# Reading a minibinder's interface with the pyruvate dehydrogenase complex repressor

An arginine on the pyruvate dehydrogenase complex repressor meets our starting design in several ways: it rests against a binder tyrosine, hydrogen-bonds to it, and pairs its backbone with a nearby binder loop. The repressor is our target, and the design is a 67-residue minibinder. All structures and binding effects here are computed, not measured.

Target: MPQLFPLQFEQVSSKKVSDFILEQLEEAIILKELMSEEQLPTERELAEIFNASRLAVREALAHLEQKGLVEKRLGAKGGTFVLPVTMHAHRRTREEIKSDWHDMVELSEFRLIIEPEAAYYAAKRIAPEQLRELEGYLDKSMADDCSRELFRALDVKFHLLIAKASGNSHIERSVRRIRTRINRALDLMPYNPDVRVVNVDHHRKLFEALAGRQAQQSYDIMKAHIGQSLEAIHARVFTESDSEGGTPV

Starting design: MDPLEGDAEYVEKYFEELERRFGPLSKSRKEVAHRTLALAYQKSTPSNFFRKMREAFEELIREFRAE

Co-folded model of the target and the binder:
Amino acid sequence: MPQLFPLQFEQVSSKKVSDFILEQLEEAIILKELMSEEQLPTERELAEIFNASRLAVREALAHLEQKGLVEKRLGAKGGTFVLPVTMHAHRRTREEIKSDWHDMVELSEFRLIIEPEAAYYAAKRIAPEQLRELEGYLDKSMADDCSRELFRALDVKFHLLIAKASGNSHIERSVRRIRTRINRALDLMPYNPDVRVVNVDHHRKLFEALAGRQAQQSYDIMKAHIGQSLEAIHARVFTESDSEGGTPV
Amino acid sequence: MDPLEGDAEYVEKYFEELERRFGPLSKSRKEVAHRTLALAYQKSTPSNFFRKMREAFEELIREFRAE
């Protein structure tokens, strides 16, 4: 045997510049950094932001439009606008999660490694201005006029700010990737007074632990939340008699 | 509390009611209906969910009758 360990190489996929732009814009929509009816930057502005050709930007926008995520509107108030997620897209997401449930379980295991640690280090390192930003998100999420979409966007902002406040860029990037994968599942949850109260209570307890510099308490609150989230997603996706384990053949 | 409050299934009931009133919808009417109801769903709050959905539905009825 010429080697001590087997060689493990991943297959390389080619990516065009337009594919990278598409991924970044789609991620921003998934994370609700761009919400429905919001206007994207212009093609020229996007080319500057990405340091890319306008052709590559146009290709990326065409793919977003083909996916039903945006639409181009003409005229004086024209531009490219984010579309609301349709009920067809919502059902498709539910079926995809159900059919690949083991991926959701593996994702949850990874979340349990990373996100509680993000909260732990954030409690030690969060700056006063970051605490004020978190409080602002919490206050907005409690407002009577907080829409479903805004509530989901504030949840994303809350967790991403905690990851940033951890002071570790590897943690921050990992949490952003986790959120991009999990947010479509979290969007399946109903938005009613009971769901709102539970979510706000979790965020308030976490904010208080961070403000008090309670690293272990922040860790424990986040860990419990992740476990509860997986159970909630499972209950939402497998609410009928078609559960994996319910019908042995 | 209504078990469908803030739930996507409630939105589907409005789409079904449109088809009951107008028969099978054309492709363009389906697209407008899905977008209009989805936008109302995403922009609703817990306190205005049923009102927002009803207003979007009534807007669709008016628009379809004007065509």

Each mutant is compared with the baseline, the best design so far. Mutations are always in the binder.

## The face of helix 2

Q: Is Y41Q an upgrade?

A: No, it is a large predicted downgrade. The binder's Y41 lies against target M87 and R148 and hydrogen-bonds to that arginine. Glutamine keeps no lasting contact, and the binder docks differently, suggesting that the broad aromatic ring helps position it.

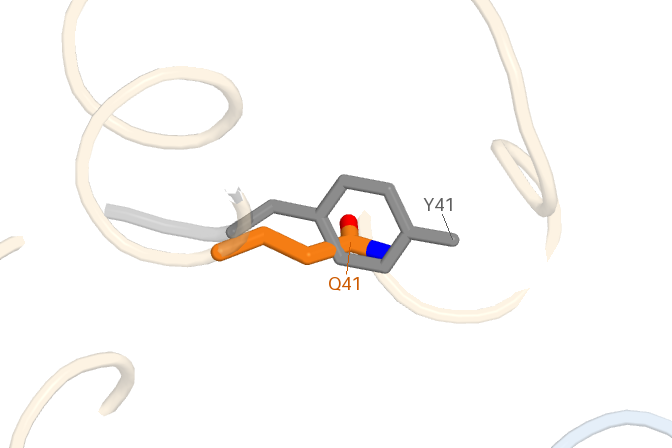
Y41Q, with the old binder laid onto the new pose: old side chains are gray, new ones orange and target residues blue, though none is close enough to draw here. In every panel, a dashed line is a polar contact in that particular model; the text follows the consensus of the predictions, so the two can differ.

Q: How would you characterise the impact of H34E on the bound state?

A: The modelled bound state is stabilised, and H34E joins the baseline. Histidine only grazes target H88, whereas glutamate settles against target T86. No salt bridge appears, so the benefit may come from a closer fit.

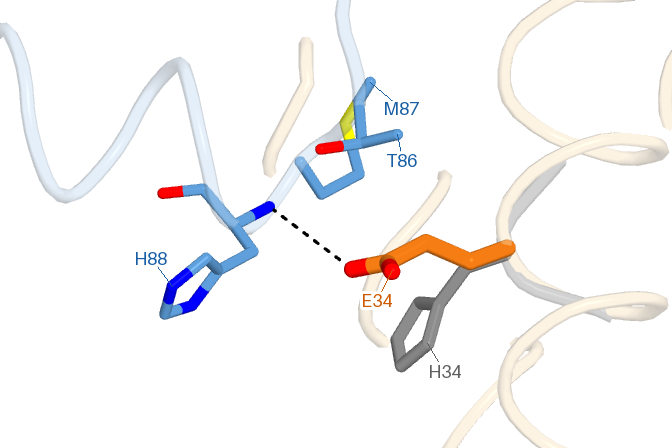
H34E beside target T86, M87 and H88.

## Around the target's P190–P193 loop

Q: Does the D7P mutant bind the target less well than the baseline?

A: Yes, it is predicted to bind less well. D7, in binder helix 1, forms a salt bridge with target R236. Proline holds no steady contact, and although binder L4 now leans on R236, that apparently does not compensate in this baseline.

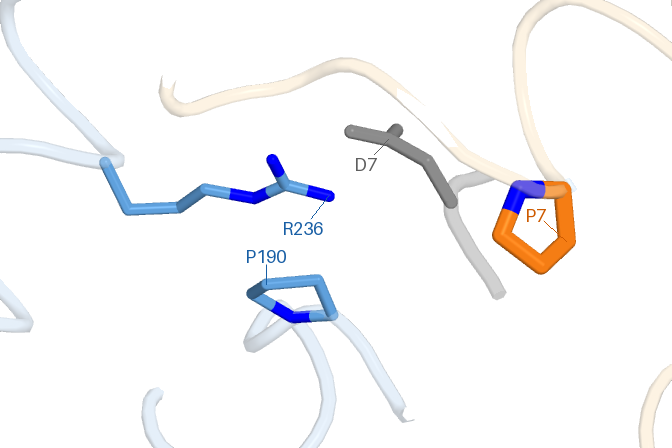
D7P with target P190 and R236.

Q: Does Y41E together with P46V reduce binding to the target?

A: Yes, predicted binding falls sharply. In the baseline, Y41 engages target M87 and R148, while P46 nestles against target Y191, N192, P193 and R196. The mutant cannot be placed reliably, so its contacts are unknown. Y41Q makes the missing tyrosine a suspect, but this pair cannot separate the mutations.

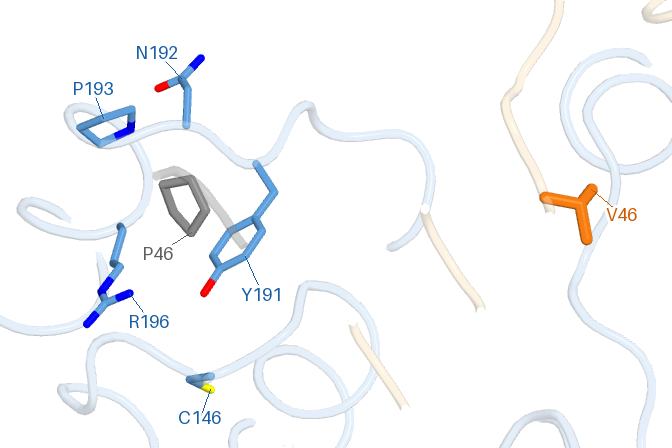
P46V, laid onto the earlier design's pose, with target C146, Y191, N192, P193 and R196.

## Along the target's P84–H90 stretch

Q: Which bin suits A38L: stronger binder, weaker binder, or no change?

A: Weaker binder, by prediction. A38, in binder helix 2, sits against target P84 and T86. Leucine keeps these and reaches target M87, which gains contact with binder A8 but loses it with binder Y41. The branched side chain may disturb the tyrosine's seating.

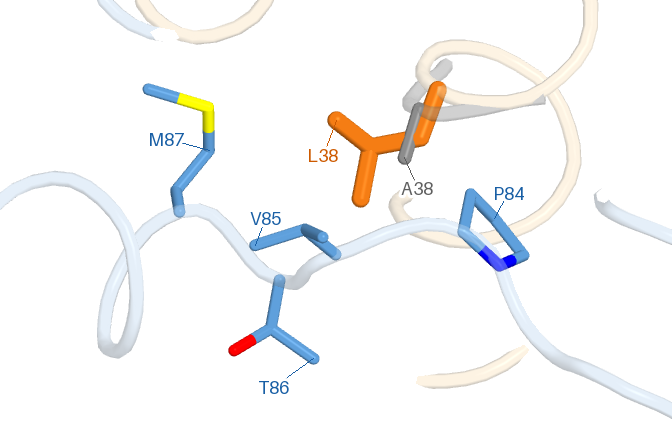
A38L against target P84, V85, T86 and M87.

Q: Could G6N with A8I cost the binder some of its grip on the target?

A: No, the computed grip tightens, and both mutations enter the baseline. Alanine only brushes target M87 and R236, whereas isoleucine fits against target M87, H90 and L188. Asparagine gives up glycine's backbone hydrogen bond to target Y191 and makes only glancing contacts. Meanwhile, binder D7 hydrogen-bonds to that Y191 backbone, and target R236 gains a hydrogen bond from the binder's E5 backbone and a salt bridge with its E9. Burying a largely hydrophobic patch is a plausible explanation, but neither mutation is tested alone.

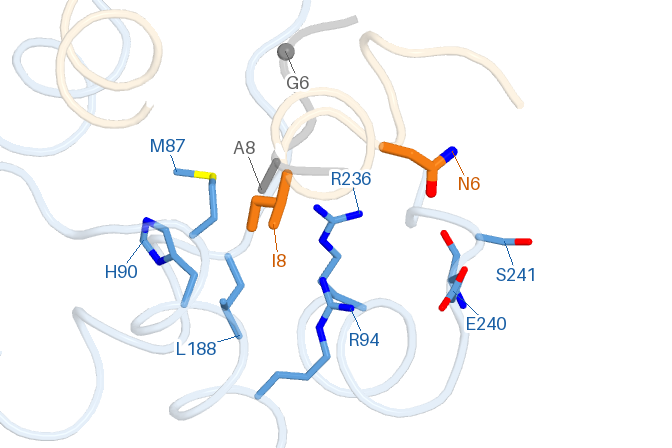
A8I and G6N with target residues including M87, H90, L188 and R236.

Q: Is Q42R an upgrade?

A: No, it is a predicted downgrade. Binder Q42 hydrogen-bonds to the target's V85 backbone and H90. Arginine loses these bonds while keeping the backbone pairing with target E149. It gains a salt bridge to target D187 but approaches the target's positive K32. Elsewhere, binder E34 bonds to the target's M87 backbone, while binder E9 and A38 release target R236 and T86, respectively. Lost hydrogen bonds and repulsion may outweigh the gains.

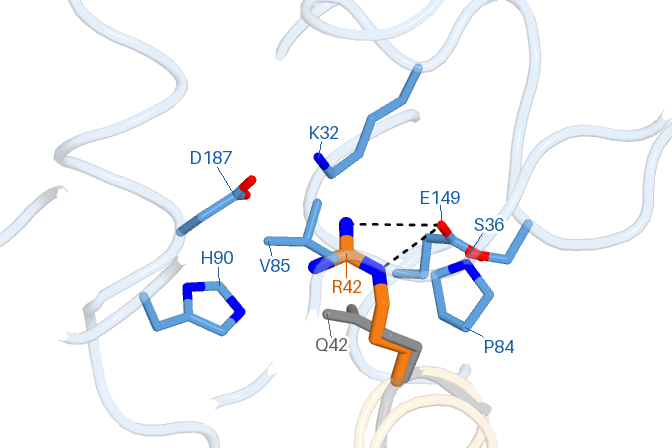
Q42R with target residues including K32, V85, H90, E149 and D187.

## The N-terminal segment and the end of helix 2

Q: How would you characterise the impact of E12L with P46I on the bound state?

A: The modelled bound state is greatly destabilised. Binder E12 normally touches target M87 and forms a salt bridge with target R91, while binder P46 meets the target's Y191–P193 stretch and R196. No trustworthy arrangement emerges for the mutant. Leucine cannot form the salt bridge and isoleucine lacks proline's rigidity, so either could contribute.

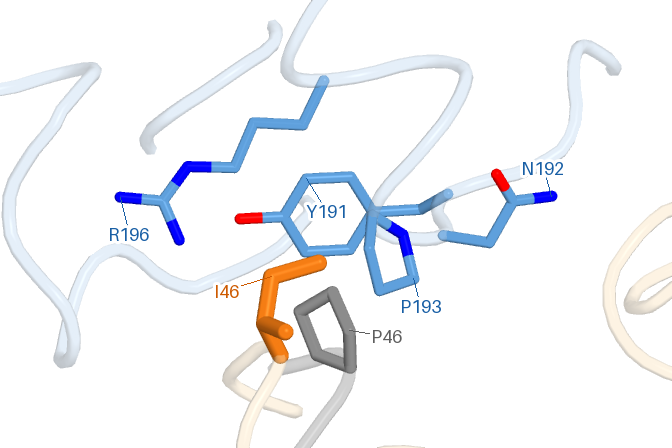
P46I with target Y191, N192, P193 and R196.

Q: With N6 and I8 in place, does the D7P mutant bind less well than the baseline?

A: No, it is expected to bind about as well. Proline keeps contact with target P190 but forfeits aspartate's salt bridges to target R148 and R236 and its hydrogen bond to the target's Y191 backbone. Among other shifts, binder E5 gains a hydrogen bond to target N192. The contacts do not explain the tolerance, but the earlier D7P result shows that context matters. The baseline keeps D7.

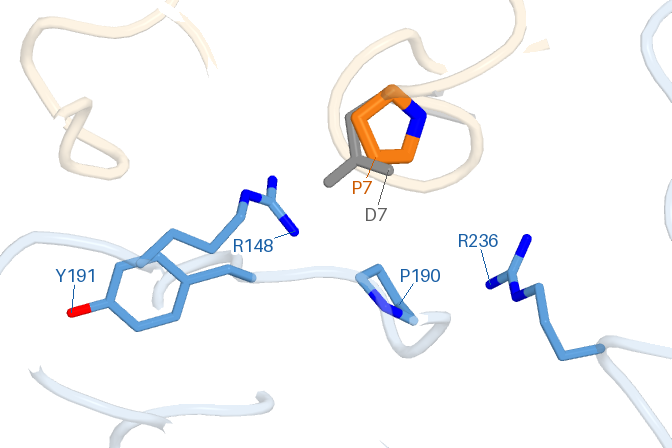
D7P with target R148, P190, Y191 and R236.

Q: Does E5H with K43Y reduce binding to the target?

A: No, predicted binding holds, and the baseline stays. Tyrosine preserves lysine's hydrogen bond to the target's S36 backbone but loses the salt bridge to target E149. Histidine drops the backbone hydrogen bond to target R236 and merely skims target P190 and N192. These lost links appear dispensable here.

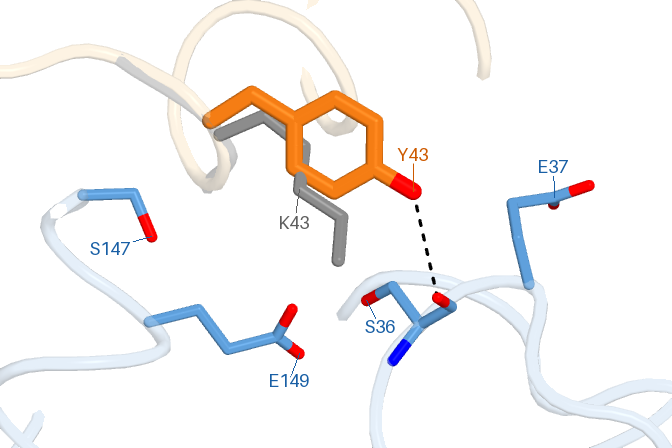
K43Y with target S36, E37, S147 and E149.

## The loop after helix 2

Q: Where does P46V belong: stronger binder, weaker binder, or no change?

A: No change is predicted, so proline stays. Valine covers the same target residues, Y191, N192, P193 and R196, suggesting that another compact nonpolar side chain can serve. This points toward Y41E as the problem in the earlier pair, although the baseline has since changed.

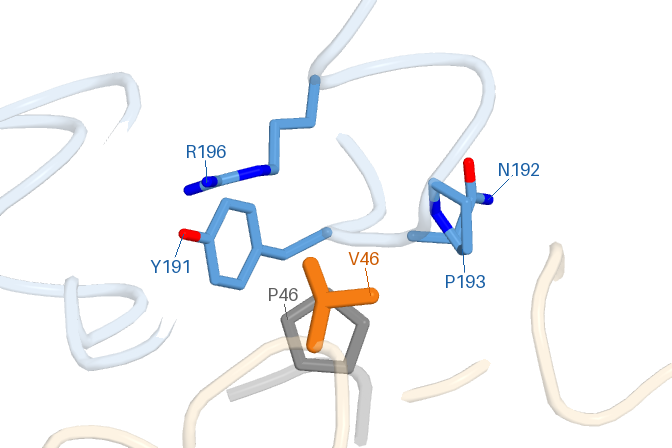
P46V against target Y191, N192, P193 and R196.

Q: Could S47A cost the binder some of its grip?

A: No, the computed grip stays about as before. Neither serine nor alanine steadily touches the target, so the hydroxyl probably contributes little. The baseline keeps S47.

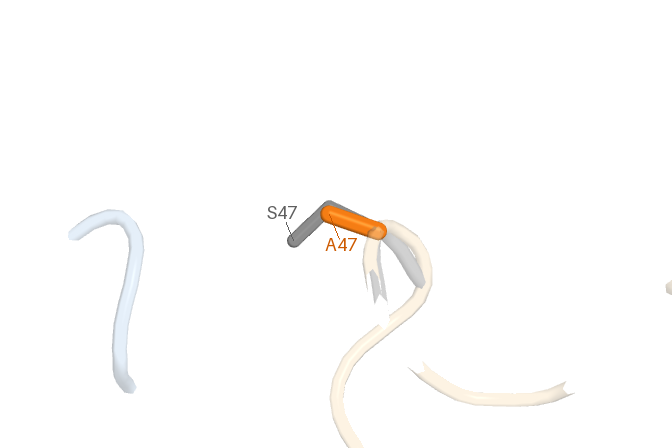
S47A, with no target residue near enough to draw.

## Helices 2 and 3

Q: Is A38M an upgrade?

A: No, the prediction is more of a sidegrade, and alanine stays. Methionine extends the contact from target P84 and T86 to V85 and M87, but binder I8 loses target M87 and L188, and binder E9 loses target R236. Gains and losses may cancel. Flexible methionine may also fit more easily than leucine, though their baselines differ.

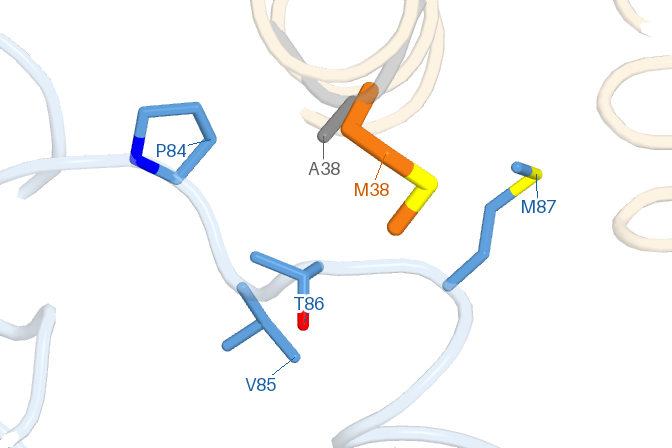
A38M against target P84, V85, T86 and M87.

Q: How would you characterise the impact of E63K on the bound state?

A: The modelled bound state is essentially unaltered. This helix 3 position makes no lasting target contact with either charge, which probably explains the indifference. The mutation is not carried forward.

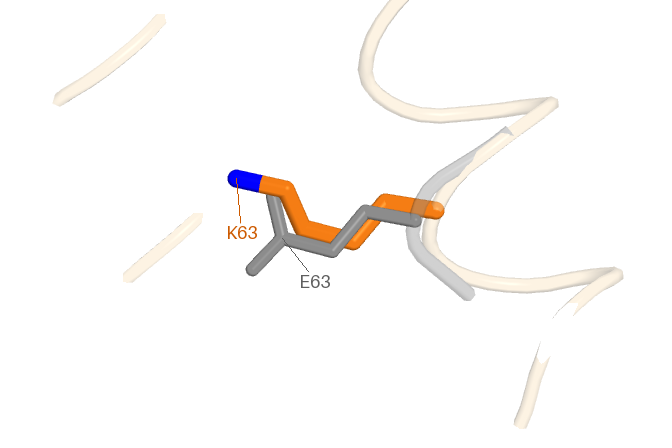
E63K, with no target residue within drawing range.

Q: Does the mutant carrying R35K and F49D bind less well than the baseline?

A: Yes, it is predicted to bind far less well. Like arginine, lysine pairs with target E71, sits near the target's positive R73 and touches its L83, but it loses target P84. Binder links to target R236 and S36 also disappear. F49, in binder helix 3, only grazes target R148, and aspartate makes no steady contact. The phenylalanine may support the binder's own fold, but its effect is not isolated.

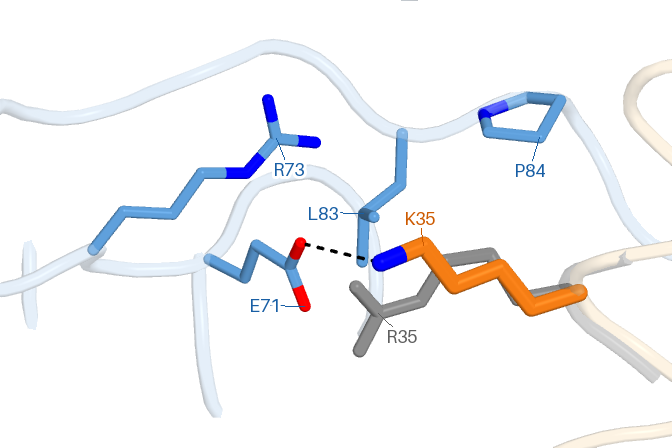
R35K with target E71, R73, L83 and P84.

Q: Does A38E with F49Q reduce binding to the target?

A: Yes, predicted binding drops greatly. Glutamate retains alanine's contacts with target P84 and T86 and adds a hydrogen bond to the target's M87 backbone. Glutamine loses phenylalanine's faint touch on target R148. Binder I8 and E9 shed the same contacts as in the tolerated A38M, so those losses hardly explain the drop. Replacing F49 is again a suspect, without proof.

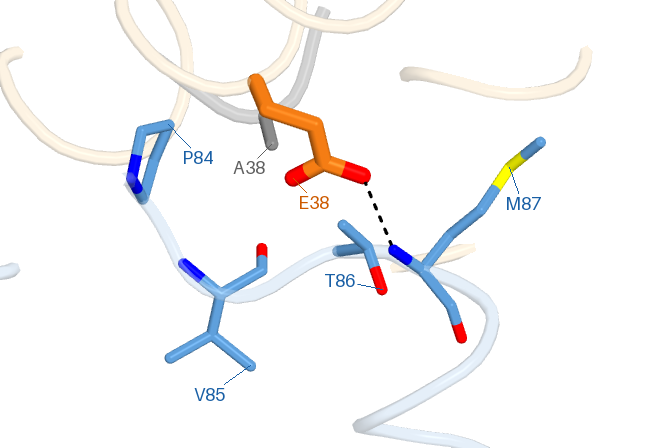
A38E against target P84, V85, T86 and M87.

## The whole interface

The best design carries G6N, A8I and H34E, and is predicted to bind far better than the start, with a confidently modelled interface.

Final design: MDPLENDIEYVEKYFEELERRFGPLSKSRKEVAERTLALAYQKSTPSNFFRKMREAFEELIREFRAE

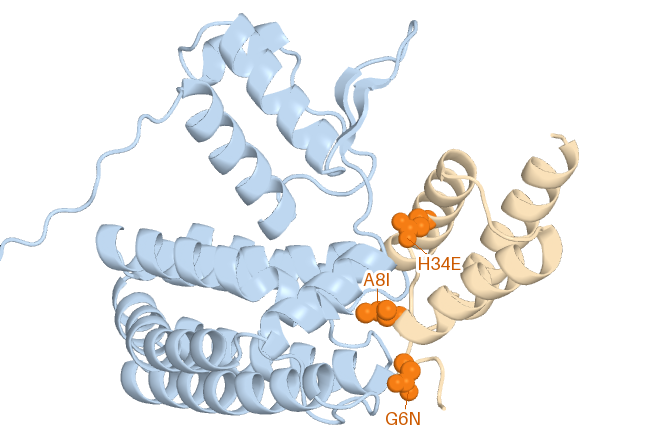
The final complex, with the target pale blue, the binder pale orange and side chains that differ from the start as orange spheres.

The predictions favor a binder that surrounds target M87 and engages target R148. That means an aromatic Y41, a hydrophobic I8 (introduced with N6) reaching target H90 and L188, glutamate at 34 against target T86, and a neutral, hydrogen-bonding Q42. Alanine suffices at binder position 38, where methionine is tolerated, and proline or valine suits position 46. The binder's acidic D7, E9 and E12 complement the target's arginines, although the need for D7 depends on context.

The predictions argue against glutamine at binder position 41, leucine at 38 and arginine at 42. Paired mutants also advise caution with Y41E, with E12L alongside P46I, and with polar replacements for F49, even though that residue scarcely meets the target.